A tyrosine lay along an exposed β-strand of the target, a bacterial IS200/IS605 family transposase, where its backbone could pair with another strand and its ring could meet a helix. The 63-residue minibinder studied here approached it in both ways. All structures and binding effects below were computed, and should be read as plausible estimates rather than measurements.

Target sequence: MQTTSKSLSHAVYNIKLHVVFVTKYRRKTLTPELLDYLHTAFSEILAAWRCTLVEFGGEADHVHLLIDIHPALDISVLINNLKTASARRSRNRFAEHLAPFYWKPMFWHRAYFVGSVGAATLETVRAYVESQGTEEHARKKDKA

Starting binder: EQKVPIDWSFKGIDDDDDDKVNVEGELTLTTDKGTKTYKIKEKNLKDAFRKVFRKALDFLEEQ

In silico complex, binder last:
């Protein structure tokens, strides 16, 4: 199963992302205790996806994640899961703290940001494209 | 390891409506021959990633 290029190019098959989530209405809900809880929650969620939380930080109204993902996963589902699971866990654990900030079950803003980290190698780019296979290899020219 | 600056960033919006553009951003490719920027608008993050990496690969293999 392991090949030399796959093993030597472990970073080639892994992609690092910066992800930013902002609290709903930019309310200052993220106390140090809640940030510690979120650190653990994001780590656990990512591990279930066989990904890694490389760095985590935050202020009172936002968090910044540095994550290491593999290219074969569905990134849309991952980001959605990170947001929904962390929000649900936080609302459940910190209900009393959050009550004065929100009248509904809210936590994160709808918008989020994802950006690249550093330079990518051509090998990483090629590996990502190949991991997607040929599933949508054709019809792009007609849909512009 | 041959490194190519591939800079992209996206703003996404949580929405289950796949009929709308929910992810917008830019891809910037920098090589010894210059810099090229692409605007990316897609229904979801998965499609945005696929577009970005396909464009990057095509550009680099043709240059």
């Amino acid at each position: 199963m392991q090949t030399t290029s796959k093993s030597l190019s472990h970073a080639v098959y892994n992609i690092k992302l910066h992800v930013v989530f902002v609290t709903k209405y930019r309310r200052k809900t993220l106390t140090p205790e809640l940030l510690d809880y979120l650190h653990t929650a994001f780590s656990e969620i990512l591990a279930a996806w066989r990904c890694t939380l490389v760095e985590f930080g935050g202020e009172a109204d936002h968090v910044h994640l540095l994550i290491d993902i593999h290219p074969a996963l569905d990134i849309s589902v991952l980001i959605n899961n990170l947001k929904t699971a962390s929000a649900r866990r936080s609302r459940n654990r910190f209900a009393e703290h959050l009550a004065p900030f929100y009248w509904k079950p809210m936590f994160w803003h709808r918008a989020y940001f994802v950006g690249s980290v550093g330079a990518a190698t051509l090998e990483t780019v090629r590996a990502y494209v190949e991991s997607q296979g040929t599933e949508e290899h054709a019809r792009k020219k007609d849909k512009a | 390891e041959q490194k190519v600056p591939i800079d992209w960033s996206f703003k996404g919006i949580d929405d289950d409506d796949d009929d709308k553009v929910n992810v917008e951003g830019e891809l910037t490719l920098t090589t010894d021959k210059g810099t090229k920027t692409y605007k990316i608008k897609e229904k979801n993050l998965k499609d945005a990633f696929r577009k970005v990496f396909r464009k990057a690969l095509d550009f680099l293999e043709e240059q």

That tyrosine was target Tyr112. The binder's first strand ran antiparallel to it, with Trp8, Phe10, Gly12 and Asp14 making backbone hydrogen bonds to target Ser116, Val114, Tyr112 and Arg110, respectively. The binder's helix laid Leu45, Phe49, Phe53, Leu57 and Leu60 on a largely nonpolar surface alongside. Each variant made one swap in the baseline, the best design up to that point, which at first was the starting binder.

## Variant 1: p.Lys3Met

With p.Lys3Met, computed binding fell sharply. In the binder's N-terminal loop, Lys3 had rested on target Thr121, whereas methionine lay against target Val12, Tyr13, Ala119 and Ala120. New hydrogen bonds formed nearby, but binder Leu45 lost its hold on target Ile75 and Ser76, and binder Lys46 lost its salt bridge to target Asp74. The local gains apparently cost too much at the helix.

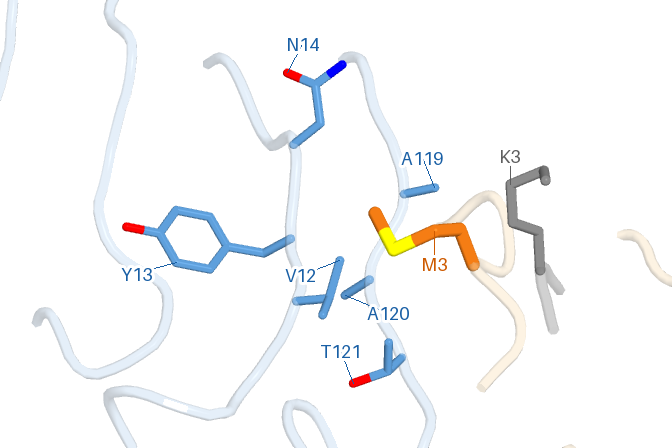
The p.Lys3Met swap near target Val12, Tyr13, Ala119, Ala120 and Thr121, with the old side chain gray, the new one orange and target residues blue. Each close-up shows one of several predicted models, with close polar atoms joined by dashes; the description keeps to bonds found in a majority of the models.

## Variant 2: p.Gly12Val

The swap p.Gly12Val made the modelled interface deteriorate. Valine kept the strand's backbone bond to target Tyr112 and added packing against it. However, binder Asp14 stopped packing on target Lys83, and binder Leu45 shifted from target Ile79 toward Val114. A branched side chain may have crowded a spot where glycine allowed a close approach.

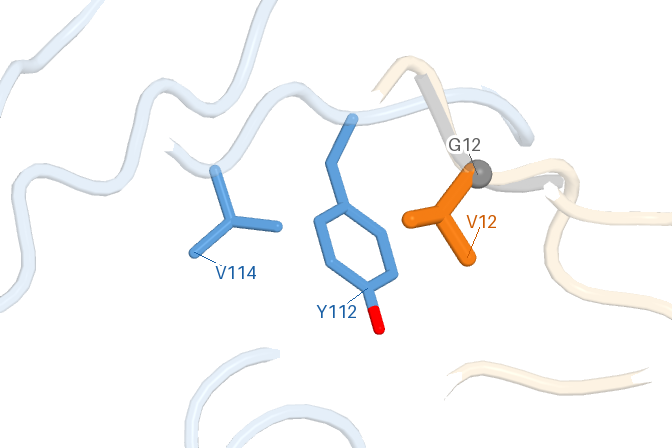
The p.Gly12Val swap beside target Tyr112 and Val114.

## Variant 3: p.Ser9Tyr

Computed binding dropped steeply with p.Ser9Tyr. Both residues at this strand position only grazed target Val114 and Gly115, so the large ring added no real contact. Binder Leu45 and Lys46 lost their hydrogen bonds to target Ser76, though the local contacts did not explain why.

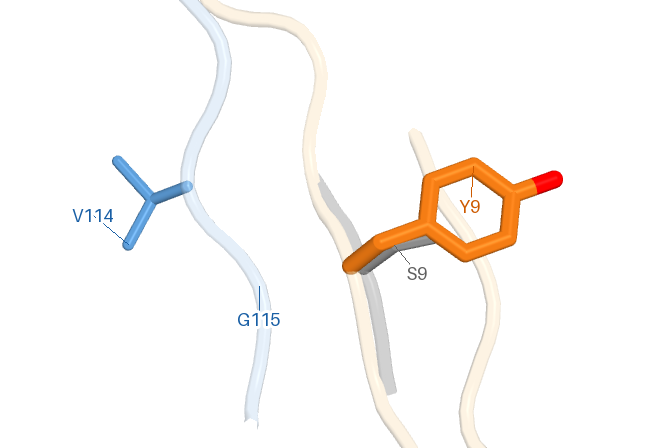
The p.Ser9Tyr swap near target Val114 and Gly115.

## Variant 4: p.Phe10Gly

After p.Phe10Gly, the modelled interface deteriorated badly. The backbone bond to target Val114 survived, but binder Trp8 no longer packed on target Leu17 or Ser116, and binder Phe49 left target Tyr128. Phe10 had not itself packed on the target, so its side chain probably supported its neighbours. Glycine also tends to destabilize strands.

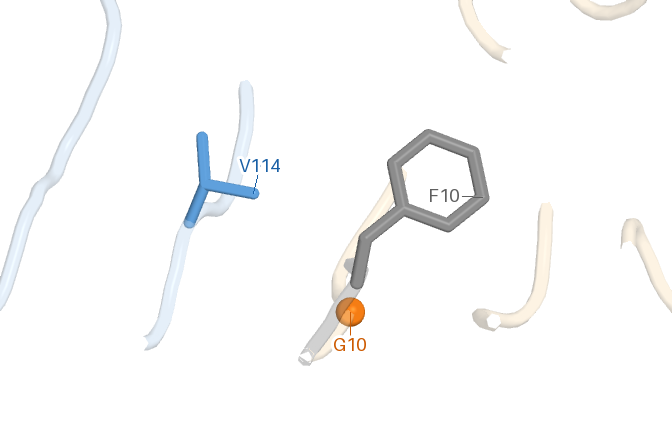
The p.Phe10Gly swap opposite target Val114.

## Variant 5: p.Ile13Ala

Introducing p.Ile13Ala sent computed binding far down. Alanine still touched target Arg110, as isoleucine had, and the visible loss was the salt bridge from binder Lys46 to target Asp74. The contacts explained little, but β-branched isoleucine favors a strand more than alanine does and may have steadied this end of it.

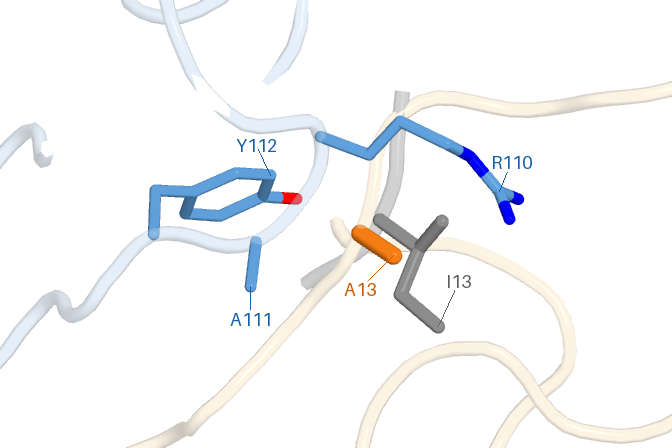
The p.Ile13Ala swap with target Arg110, Ala111 and Tyr112.

## Variant 6: p.Trp8Gln

A large deterioration of the modelled interface followed p.Trp8Gln. Trp8 had covered target Leu17, Val114, Gly115 and Ser116, while its backbone paired with Ser116. With glutamine, the binder could not be placed reliably. A flexible, polar side chain was presumably a poor cover for this nonpolar patch.

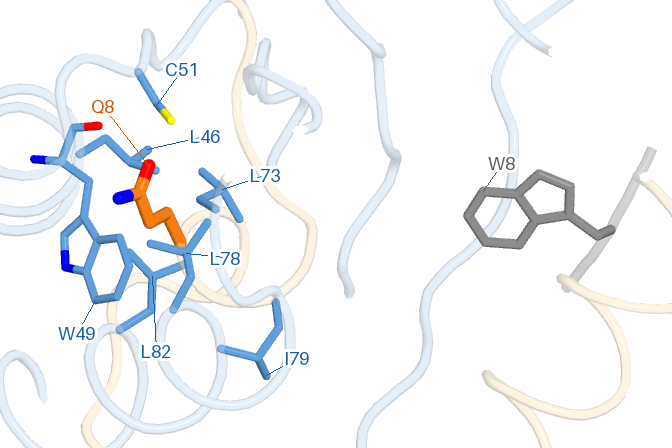
The p.Trp8Gln variant laid onto the baseline's pose, with target residues including Leu46, Trp49, Leu73, Ile79 and Leu82.

## Variant 7: p.Gln2Leu

Computed binding held about level with p.Gln2Leu, and the baseline stayed. Gln2 had only brushed target Thr121 and Leu122. Leucine made a backbone bond to Leu122, and binder Asp7 gained a hydrogen bond to target Ser116. Bonds that tie down a mobile terminus may barely repay the freedom they remove.

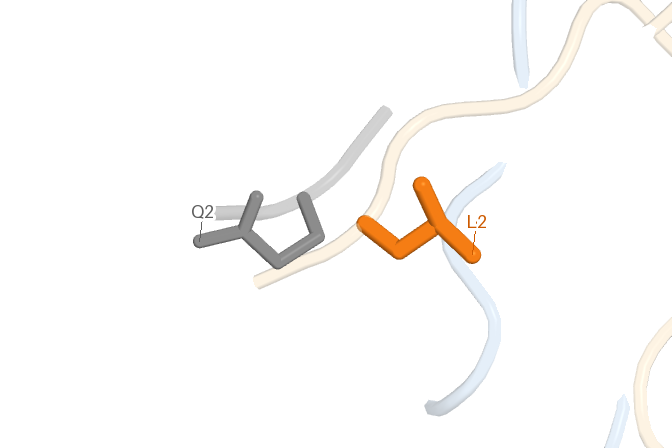
The p.Gln2Leu swap, with no target residue close enough to be drawn.

## Variant 8: p.Glu1Asp

The swap p.Glu1Asp left the modelled interface essentially unchanged and was not kept. Glu1 had skimmed target Thr121, and the shorter aspartate found no lasting partner. With the charge preserved at the very tip of the chain, little seemed to be at stake.

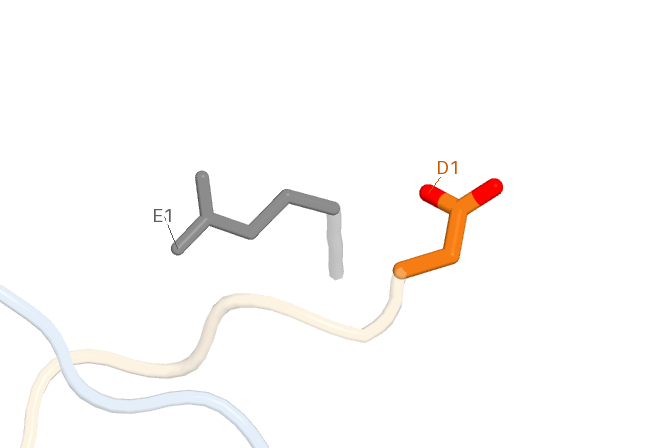
The p.Glu1Asp swap, with the old binder laid onto the new pose and no target residue near enough to draw.

## Variant 9: p.Leu57Ala

For p.Leu57Ala, computed binding went down heavily. From the binder's helix, Leu57 had reached Val125, Arg126 and Val129 on a target helix. The alanine variant had no dependable docking arrangement. Alanine suits helices, so the likelier problem was that a lone methyl group left too much space unfilled.

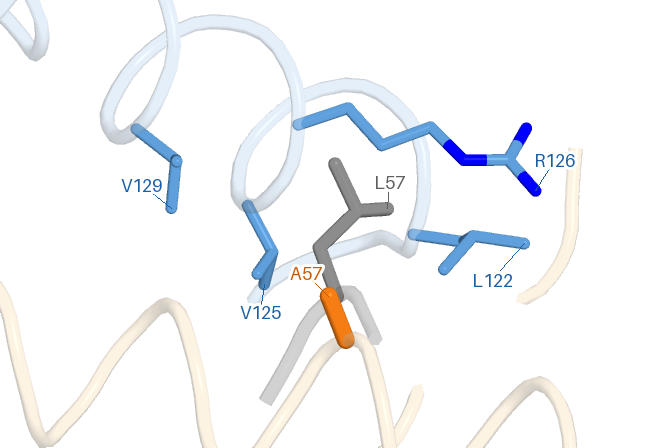
The p.Leu57Ala swap facing target Leu122, Val125, Arg126 and Val129.

## Variant 10: p.Phe53Gly

The modelled interface deteriorated severely under p.Phe53Gly. The ring had packed on target Ile15, Val125 and Tyr128, while glycine merely came near target Leu8. Binder Leu45 also lost target Ser76 and Ile79, and the salt bridge from binder Lys46 broke. The swap probably both emptied a hydrophobic contact and weakened the helix.

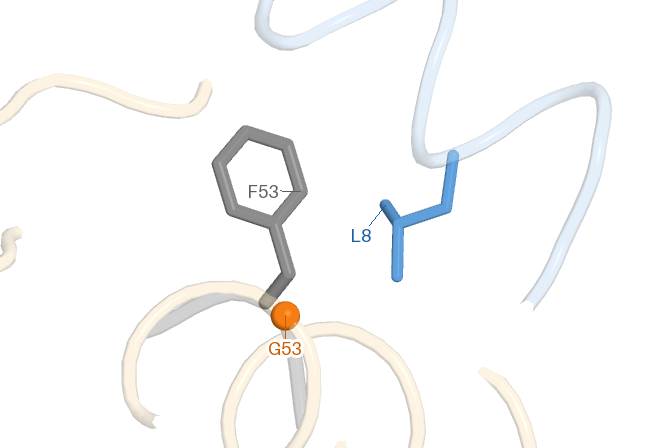
The p.Phe53Gly swap near target Leu8, with the old binder laid onto the new pose.

## Variant 11: p.Val23Arg

With p.Val23Arg came a steep fall in computed binding. Val23, on the binder's second strand, had made only glancing contact with target Tyr112, yet the arginine variant gave no trustworthy complex. A long, charged side chain may have disrupted the binder's own packing, which target contacts would not reveal.

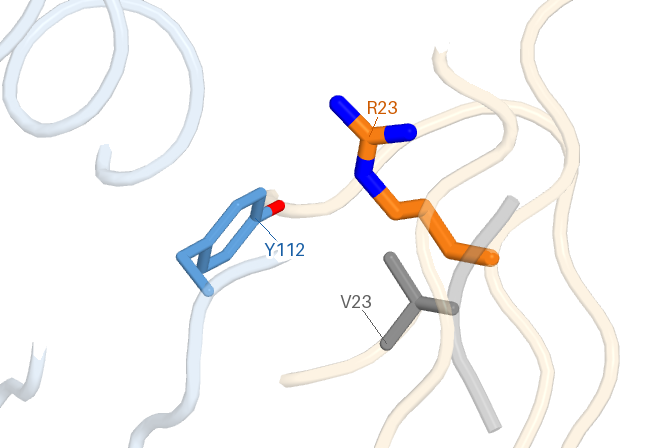
The p.Val23Arg variant laid onto the baseline's pose, beside target Tyr112.

## Variant 12: p.Asp14Glu

The swap p.Asp14Glu lowered computed binding greatly. In the loop after the first strand, Asp14 had packed on target Lys83 and Arg110, forming a salt bridge with the former and a backbone bond with the latter. With glutamate, the binder's placement became uncertain. The charge was the same, so one extra methylene likely spoiled the geometry.

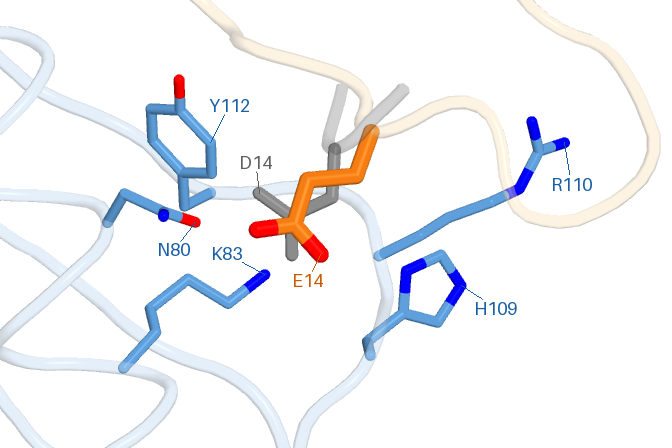
The p.Asp14Glu swap among target Asn80, Lys83, His109, Arg110 and Tyr112.

## Variant 13: p.Leu57Lys

Computed binding hardly moved with p.Leu57Lys, so the baseline stood. Lysine gave up leucine's packing on target Val125, Arg126 and Val129 and just brushed Leu122. Meanwhile binder Ile6 took over the backbone bond to target Ala120 from binder Val4 and packed on target Thr121 and Leu122. This rearrangement may have offset the loss. Given the alanine result, side-chain length seemed to matter more here than strict hydrophobicity.

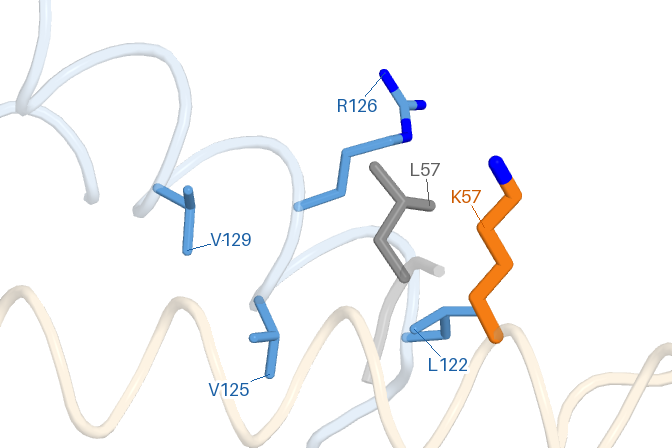
The p.Leu57Lys swap facing target Leu122, Val125, Arg126 and Val129.

## Variant 14: p.Phe10Leu

Under p.Phe10Leu the modelled interface improved, and this variant became the baseline. Leucine made the same backbone bond to target Val114, and no other contact changed, so the contacts did not account for the gain. Leucine may have supplied the nonpolar support that glycine lacked while fitting more easily than a rigid ring.

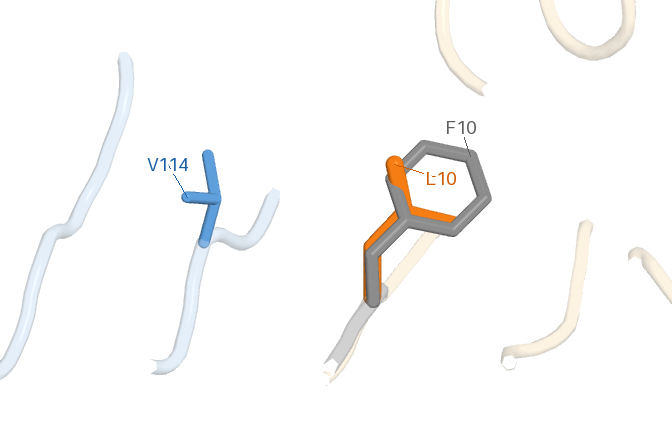
The p.Phe10Leu swap opposite target Val114.

## Variant 15: p.Trp8Phe

Computed binding went up with p.Trp8Phe, which joined Leu10 in the baseline. Phenylalanine retained the packing on target Leu17 and Ser116 and the hydrogen bonds to Ser116. It gave up target Val114 and Gly115, and binder Arg50 lost a hydrogen bond to target Gln132. The smaller ring perhaps sat more comfortably while still providing the nonpolar cover that glutamine could not.

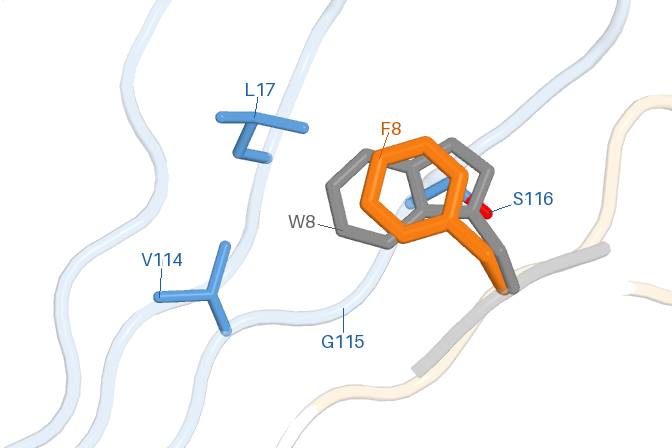
The p.Trp8Phe swap against target Leu17, Val114, Gly115 and Ser116.

## Variant 16: p.Gly12Val

Made on the baseline carrying Phe8 and Leu10, p.Gly12Val caused a large deterioration of the modelled interface. Valine again kept the backbone bond to target Tyr112 and packed against it. Despite some new packing elsewhere, binder Ile13 lost target Arg110 and Ala111, and binder Ser9 lost target Phe113. In both backgrounds, added bulk appeared to disturb the end of the strand.

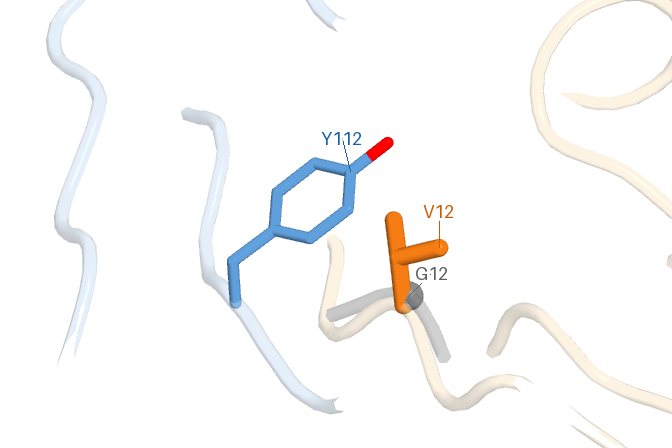
The p.Gly12Val swap beside target Tyr112.

## Variant 17: p.Leu10Gln

Computed binding plunged with p.Leu10Gln. Leu10 had paired with target Val114 through its backbone, a bond glutamine could also make in principle, yet no convincing complex emerged. Since the two residues are similar in size, the position probably needed nonpolar character as well as bulk.

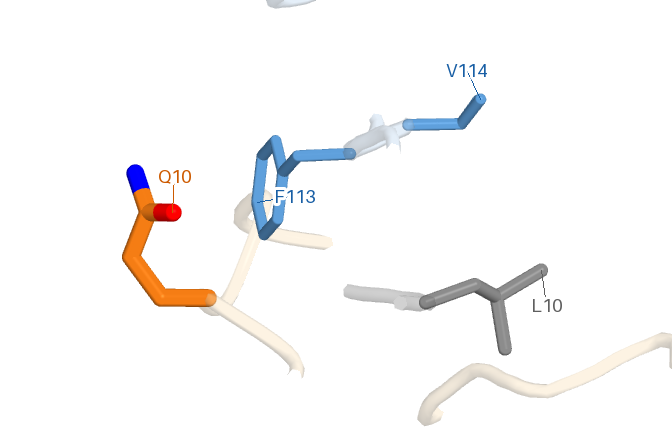
The p.Leu10Gln variant laid onto the baseline's pose, near target Phe113 and Val114.

## Variant 18: p.Lys3Thr

The modelled interface deteriorated with p.Lys3Thr. In this baseline, Lys3 lay across target Ala119, Ala120 and Thr121, while threonine reached only Thr121. Binder Gln2 gained a backbone bond to target Leu122, and binder Phe49 traded target Ile69 for Val114. Shorter reach may have contributed, but methionine had also fared poorly, so lysine's charge may have mattered too.

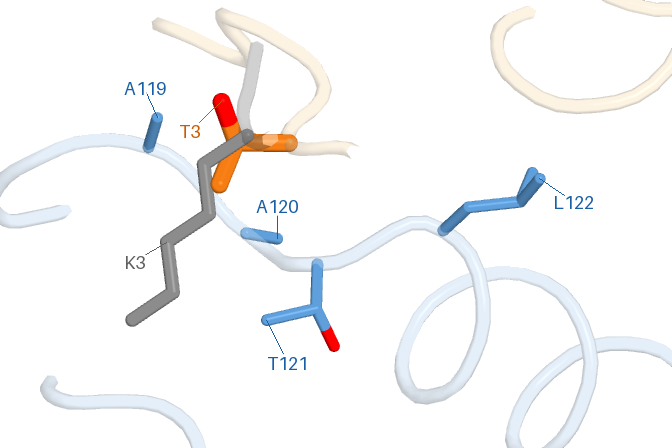
The p.Lys3Thr swap along target Ala119, Ala120, Thr121 and Leu122.

## The resulting design

The best design was variant 15, p.Trp8Phe + p.Phe10Leu. Its computed binding was far above that of the starting binder, and its interface was predicted with confidence.

Final binder: EQKVPIDFSLKGIDDDDDDKVNVEGELTLTTDKGTKTYKIKEKNLKDAFRKVFRKALDFLEEQ

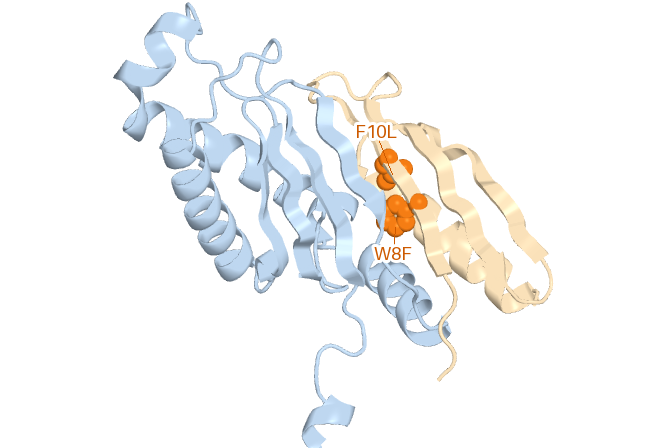
The whole final complex, with the target pale blue, the binder pale orange and the side chains that differ from the start as orange spheres.

## What the predictions favored

The predictions favored a binder strand paired with target Arg110 to Ser116. Binder position 8 did best with phenylalanine over target Leu17, and position 10 with leucine. Glycine suited position 12 opposite target Tyr112, with a small serine at 9 and isoleucine at 13. Position 14 preferred aspartate, which met target Lys83, and position 3 preferred lysine along the target loop.

On the binder's helix, the predictions favored Phe53 against target Ile15, Val125 and Tyr128, and a side chain longer than alanine at 57. Leu45, Phe49 and Leu60 extended the hydrophobic face, flanked by salt bridges from Lys46 to target Asp74 and from Glu61 to target Arg126, although these residues were never swapped.

The choices to avoid, by these predictions, were glutamine at binder position 8 or 10, glycine at 10 or 53, added bulk at 9 or 12, a longer acid at 14 and arginine at 23. Extra contacts alone were a poor guide, as neither improving swap added any.